Student: The site centres on a proline in a loop of the target, which is 2-amino-4-hydroxy-6-hydroxymethyldihydropteridine pyrophosphokinase from Celerinatantimonas.

The target sequence is: MFYLCSLGSNITPEQHVPNAVEELIRHFSTPIRFSSFLYTEPCNIDSSKLFVNSLFEFTTEQSACEVKAFFNQLEETHGRDRSDPQRSIKDRALDLDIISYSQQRTHLDEAEVPDYLKGLYQELNDKNSLNGPFFRFTLAGKHLKLGDRATTVHSNASPC

The starting 94-residue minibinder, our first baseline, is: MSDPRNLSEADREALAARLNEVVPPELGFVVRVVELDGEPDTASGPAPPPSYISYAVQIGADLVVRLYVPPDADRDAVDEALEAVEERVEEMLA

Structure prediction before any mutation:
């Protein structure tokens, strides 16, 4: 099963995004293709916090229910000071979602991609170069830079 | 290779000064160095205006740089500044 998913963060993305990427790669044990990581404006006019957004795609034998359950578990480990009485109204440290899935990549439904993410989807299809501003980061221990271009990351990347 | 993460407030101010050399002050851009330990942001200088937007550049697991810009800043200028800051950090850590 081929999956197209979204990643988002607007609370300390510099901590949560790299950690989430490492955890996704470790869990699925398959090459994951990430789009650029783009700073996008929030819809909330009272916030100066930007979202960092990326799309990612991969193949797994896990069902959509299993993928969603893992995303929910991962969001919980990233998102919550459980002692905070106002946690229900806070922005999100990590947001993971399944956009579309199919037996073949060519059957993914582009109409399911939110408008503000369509540029990232075109980048994954090699149809467009995307302008920033980008969130650039390095995966710990892999010496691999991400953020400003579509990149495939392997679960067993070379230890050099 | 990574540098030690035990920067004092004075060392973070010195680092921010070096990074501010590569961003356009005429556009109102300013760089601050902050820690990631879950405490409130410890800015290495005066607080930027509340209307400013911040962008993060990761330096390491415990240390981040934030670029603060006016809310109407040109997006290409912002991305150029982010790239210049990252490049300067790599030079300083080399």

Tutor: Every structure and outcome here is computed, and none comes from a binding measurement. That proline, target P133, lies against binder Y55, R75, V78 and D79. Elsewhere, the binder's sheet meets target E14 and Y39, and its second helix reaches target R136 and K145.

Student: Are Y55I and E86D likely to make the binder stickier?

Tutor: No, it is predicted to be far less sticky. Binder Y55, on the second strand, rests against target Y39, L50 and P133, while E86, on the second helix, lies along target R136. The variant has no reliable placement. Isoleucine may be unable to cover what the ring covers, though the shortened acid could also contribute.

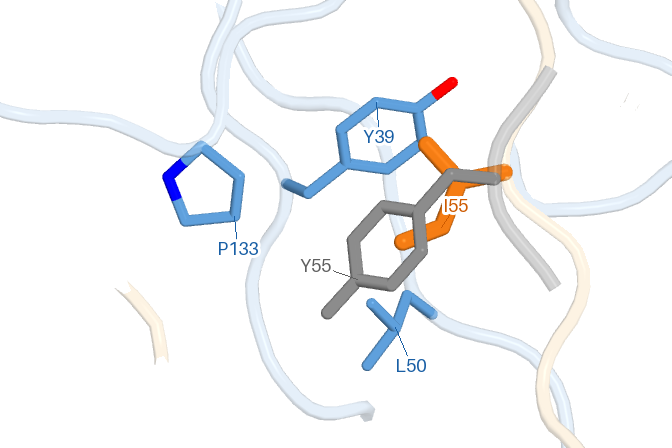
Y55I beside target Y39, L50 and P133, with the old side chain gray, the new one orange and target residues blue. Throughout, dashed lines are the polar contacts of just the one model drawn; the text goes by what most predictions agree on, which may be fewer bonds.

Student: A56F with D79L would impair recognition of the target. True?

Tutor: True, predicted recognition suffers badly, and the docking becomes uncertain. Binder A56 sits against target E14 and hydrogen-bonds through its backbone to Y39, so phenylalanine may crowd that spot. Binder D79 forms a salt bridge with target R136 and a hydrogen bond to the F134 backbone, neither of which leucine can make.

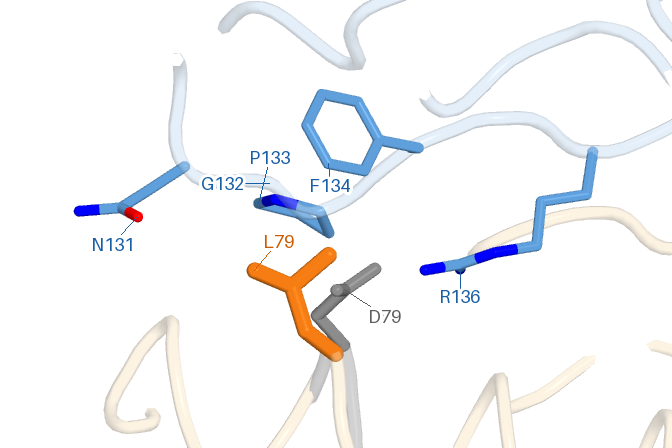
D79L, laid onto the baseline pose, near target P133, F134 and R136.

Student: What happens to predicted affinity with I53D, Y55I, Q58F and V78L?

Tutor: It falls steeply, leaving no dependable pose. Aspartate puts a charge where binder I53 meets the greasy target L50, and the Y55 ring goes again. Larger side chains replace Q58, which skims target R136 to T138, and V78, which touches P133. Any of these could be responsible.

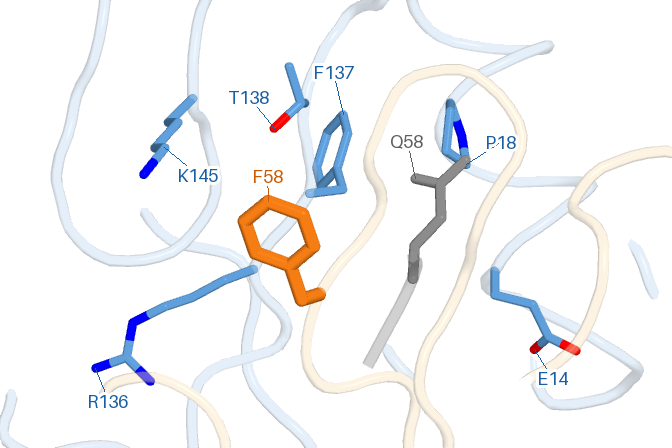
Q58F among target E14, P18, R136, F137 and T138.

Student: Can I order V64H with D79Y without worrying about losing binding?

Tutor: No, predicted binding drops, and the pose is unresolved. Binder V64, on the third strand, contacts target E14. Both replacements bring rings, and tyrosine may be too bulky for the place D79 occupies beside target G132 and P133.

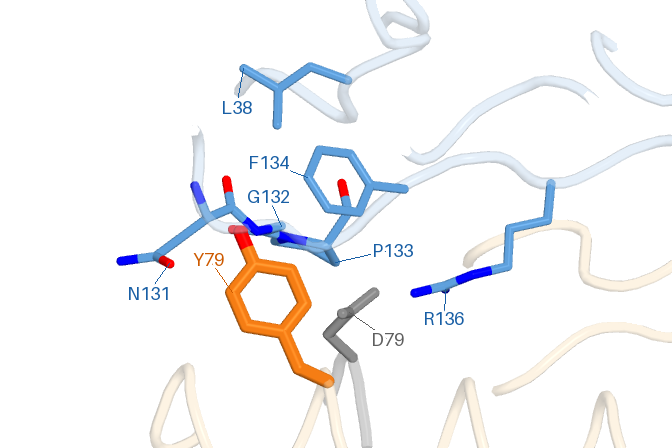
D79Y, laid onto the baseline pose, near target G132, P133, F134 and R136.

Student: Would Y55V and L82M make it stickier?

Tutor: No, much less sticky in the prediction, with no settled placement. Binder L82 only grazes target P133, F134 and R136, whereas Y55 links separate parts of the site. I suspect the small valine, although methionine is not cleared.

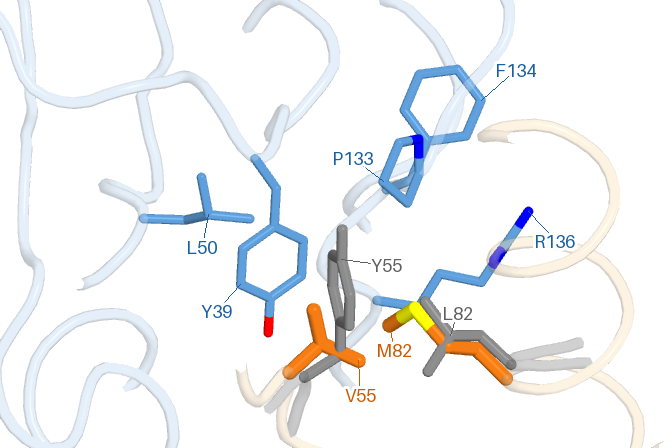
Y55V and L82M with target Y39, L50, P133, F134 and R136.

Student: Is it true that L36I, A56V, D79A and E83F would impair recognition?

Tutor: Not true, predicted recognition stays about steady, and we keep the baseline. Binder V56 preserves the contacts of A56, while I36 loosens its touch on target E14. A79 still meets target G132 and P133 but gives up the salt bridge and hydrogen bond. F83 removes an acid near target D148, and that relief may offset the losses. In this combination, at least, D79 is dispensable.

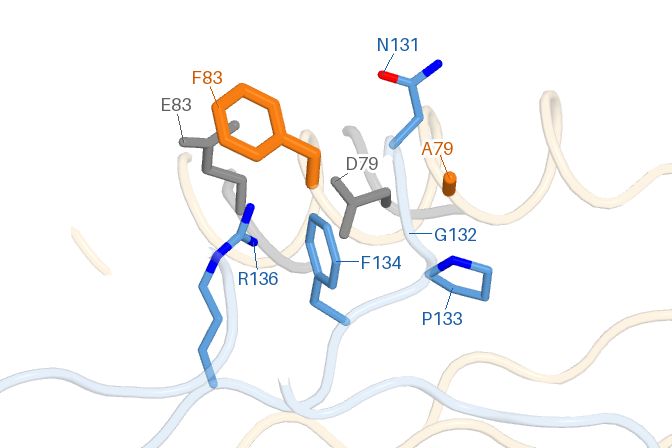
D79A and E83F near target G132, P133, F134 and R136.

Student: How does predicted affinity respond to L36I, A56L, V78F and D79S?

Tutor: It falls sharply, and no trustworthy pose emerges. The previous trial tolerates I36 and a small residue at binder 79. That points tentatively to bulk, either leucine against target E14 or phenylalanine against P133.

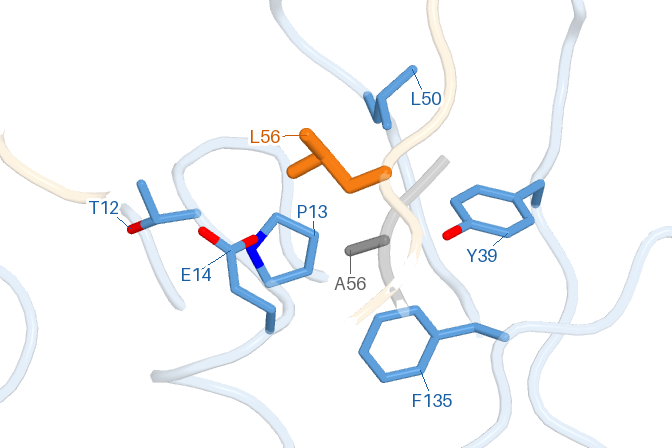
A56L near target E14, Y39, L50 and F135.

Student: Can I order Y55H with R75S and expect binding to hold?

Tutor: No, modelled binding drops a long way, and the binder's position is unclear. Both original residues touch target P133. Histidine is smaller and more polar than tyrosine, and serine lacks arginine's long carbon stem, so the proline probably loses cover.

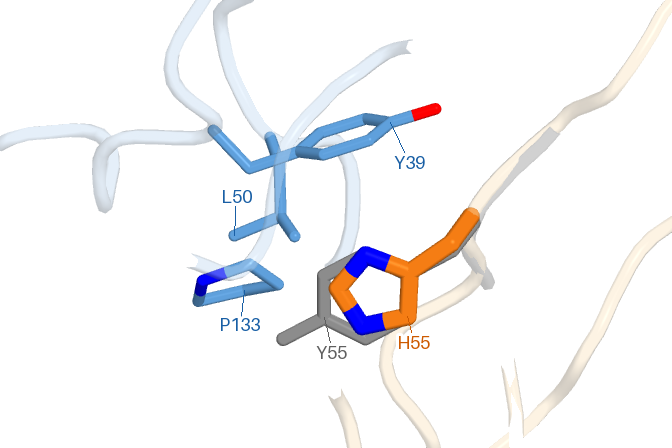
Y55H, laid onto the baseline pose, beside target Y39, L50 and P133.

Student: Are L82F and E90M likely to add stickiness?

Tutor: No, the prediction is less sticky, without a convincing pose. Methionine cannot reproduce the salt bridge from binder E90 to target K145. Phenylalanine may also need more room than L82 has near target P133 and F134.

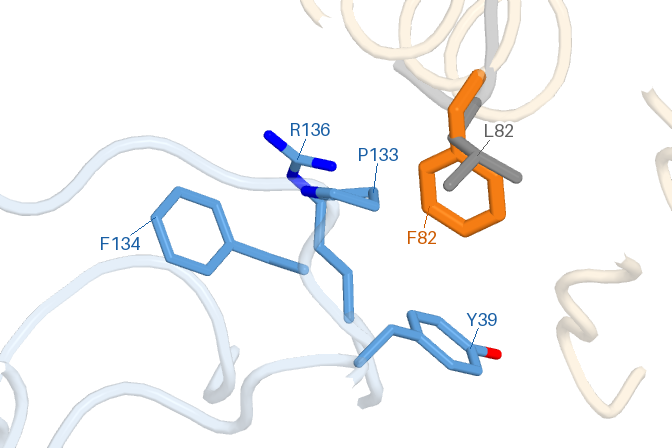
L82F, laid onto the baseline pose, near target Y39, P133, F134 and R136.

Student: A61S with R75L would impair recognition. True?

Tutor: Not true, predicted recognition improves, and this becomes the baseline. Binder L75 keeps the contact with target P133, plausibly suiting its nonpolar ring better than arginine does. Binder Q58 gains a touch on target P18 and a backbone hydrogen bond with R136, which E83 now also contacts. Loop position 61 has no lasting contact either way, but an indirect effect remains possible.

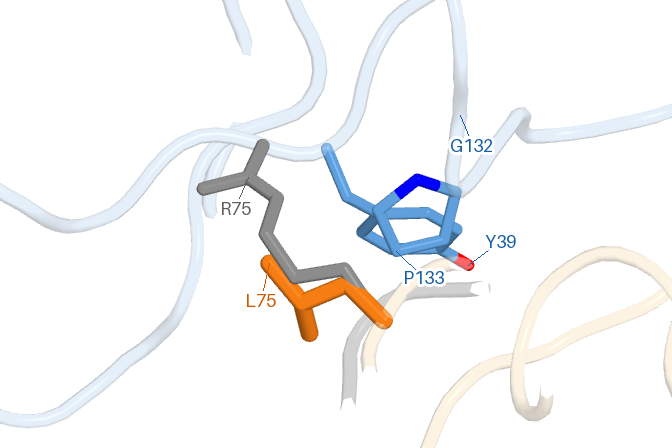
R75L beside target Y39, G132 and P133.

Student: Describe the shift in predicted affinity from L36A, D79E, L82F and E86A.

Tutor: It falls heavily, and the pose is no longer credible. The alanines shorten binder L36, which meets target E14 and Q15, and E86, which now forms a salt bridge with K145. The other changes add bulk beside the P133 loop. Lost contact and crowding are both plausible.

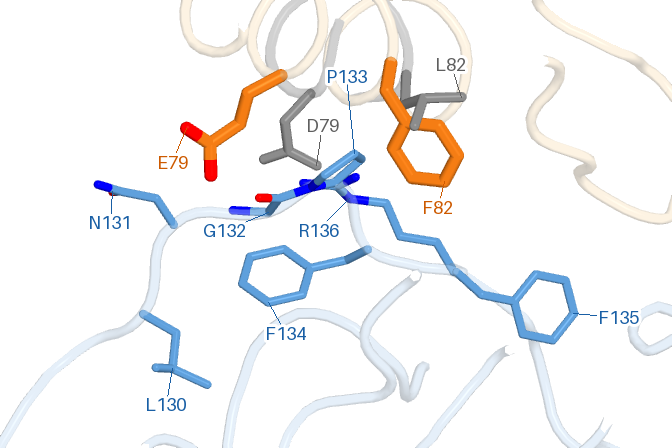
D79E and L82F, laid onto the baseline pose, near target P133, F134 and R136.

Student: Could I order S54E with Q58A without risking binding?

Tutor: Yes, binding is predicted to improve, so both changes enter the baseline. Binder A58 trades target P18 for E14, stays against F135 and F137, and adds a backbone hydrogen bond with T138 to the one with R136. Binder V57 now meets R136 too. A smaller side chain seemingly lets the two strands pair more closely. Binder E54 lands near the like-charged target E14, so the contacts suggest no benefit from it.

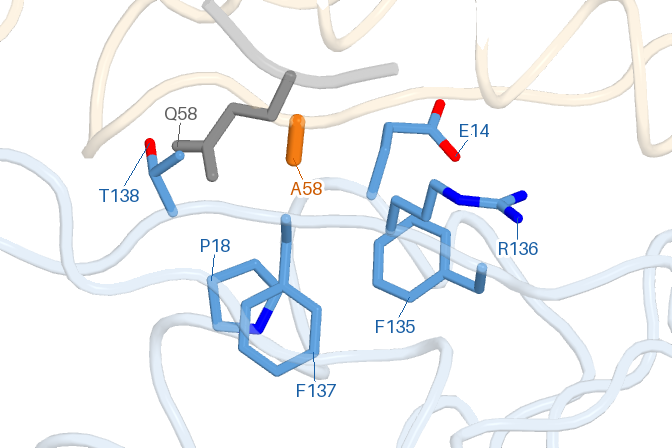
Q58A with target E14, P18, F135, R136, F137 and T138.

Student: Would I53L, E54D, L75Y and E86D make the binder stickier?

Tutor: No, it is computed to be far less sticky. Binder Y75 keeps target P133 and gains a hydrogen bond to E41, but D86 leaves R136 while retaining K145. Binder V57 also loses R136, and A58 its bond to T138. D54 merely brushes target L50, and position 53 stays out of contact. The weakened strand pairing may outweigh the new bond.

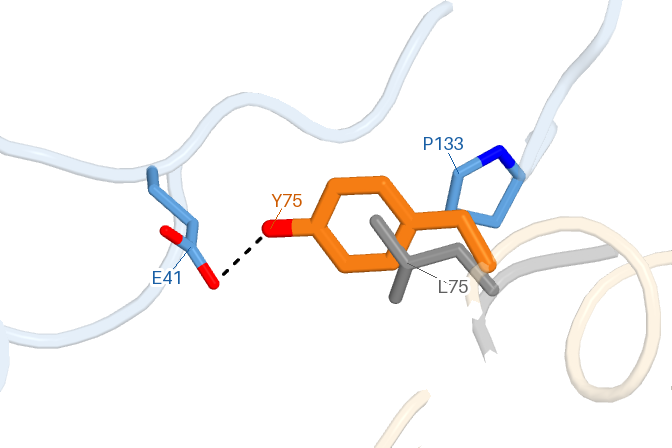
L75Y beside target E41 and P133.

Student: V57F with E86K would impair recognition. Is that so?

Tutor: Yes, predicted recognition is severely impaired, and the binder docks differently. Binder F57 meets target R149 instead of R136, and K86 has no lasting contact. Lysine would bring a positive charge toward target R136 and K145, so repulsion is plausible, as is crowding by the ring.

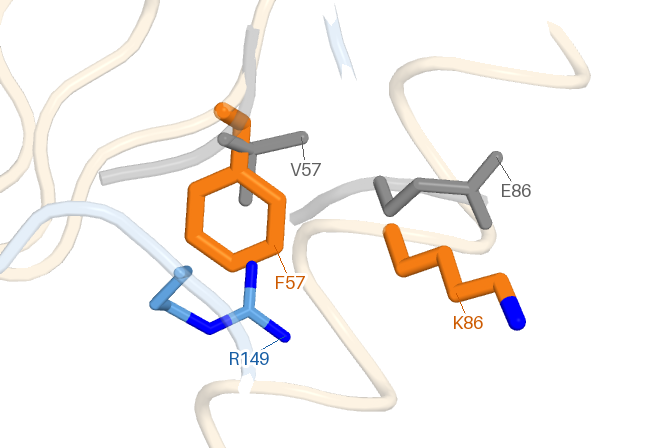
V57F and E86K near target R149, with the old binder laid onto the new pose.

Student: What do I53L, R66H, D76Q and V85I do to predicted affinity?

Tutor: It rises, and the baseline takes all four. Binder L53 makes a nonpolar contact with target L50 that the baseline lacks, and H66 replaces the salt bridge to target E14 with a hydrogen bond. Q76 and I85 stay off the target, while binder A58 loses E14 and D79 loses G132. The leucine contact may help, but I53L also appears in an earlier setback without reaching L50, so context matters.

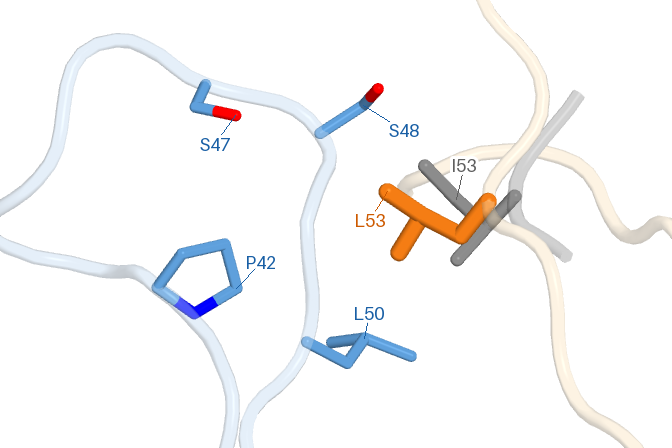
I53L near target P42, S47, S48 and L50.

Student: Is E54G with S61A safe to order?

Tutor: No, predicted binding drops greatly. Glycine removes the acid near target E14, and binder L36 gains Q15, yet binder G60 loses its backbone bond to T138 and V78 leaves P133. Glycine may loosen the strand, or the serine, which grazes target A140, may support its loop. This trial cannot separate the two.

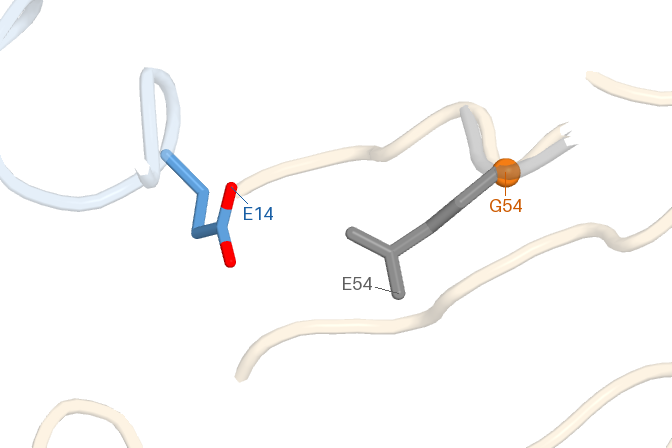
E54G near target E14.

Student: Are Y52N and E86M likely to make it stickier?

Tutor: No, predicted stickiness is about unchanged, and the baseline stays. Binder 52 is off the interface either way. M86 keeps target R136 and adds F137, which binder A58 loses. Methionine's length apparently stands in for glutamate's.

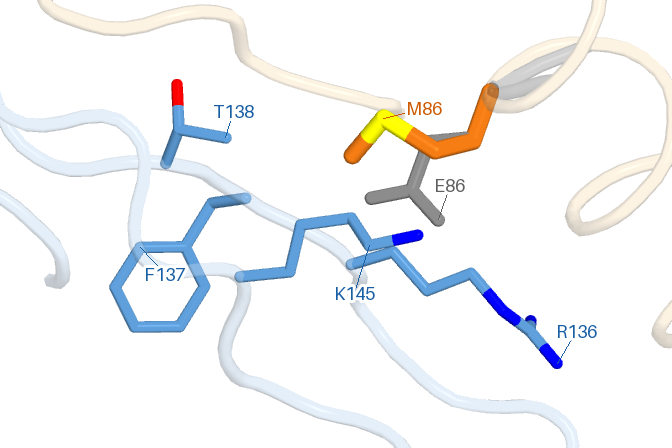
E86M with target R136, F137, T138 and K145.

Student: Which design comes out best overall?

Tutor: The current baseline, carrying I53L, S54E, Q58A, A61S, R66H, R75L, D76Q and V85I. It is predicted to bind far better than the start, with a confidently modelled interface.

Its sequence is: MSDPRNLSEADREALAARLNEVVPPELGFVVRVVELDGEPDTASGPAPPPSYLEYAVAIGSDLVVHLYVPPDADLQAVDEALEAIEERVEEMLA

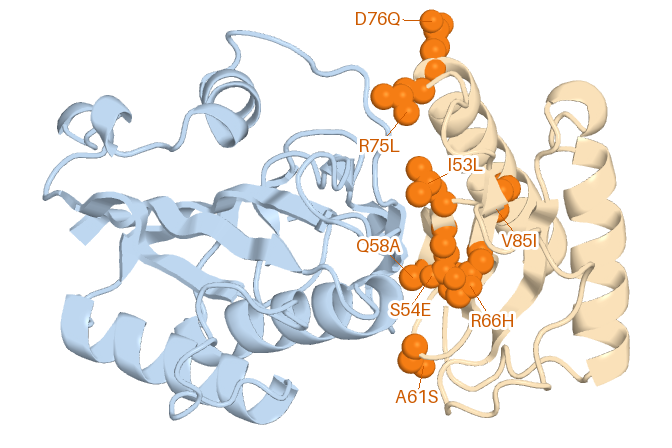
The final complex, with the target pale blue, the binder pale orange and side chains that differ from the start as orange spheres.

Student: So what does this target want from a binder?

Tutor: With the caution that every change comes bundled with others, the predictions favor nonpolar cover for target P133 and L50, from binder Y55, L75, V78 and L53. They favor small side chains at binder 56 and 58, where the backbone bonds to target Y39, R136 and T138, with G60 extending that pairing. Target E14 takes a polar partner such as binder H66. Target R136 and K145 suit acids at binder 79 and 90 and a long side chain at 86, though alanine at 79 and methionine at 86 can be tolerated.

The predictions argue against replacing binder Y55, adding bulk at 56 to 58, 78, 79 or 82, shortening 86 or making it positive, and putting glycine at 54.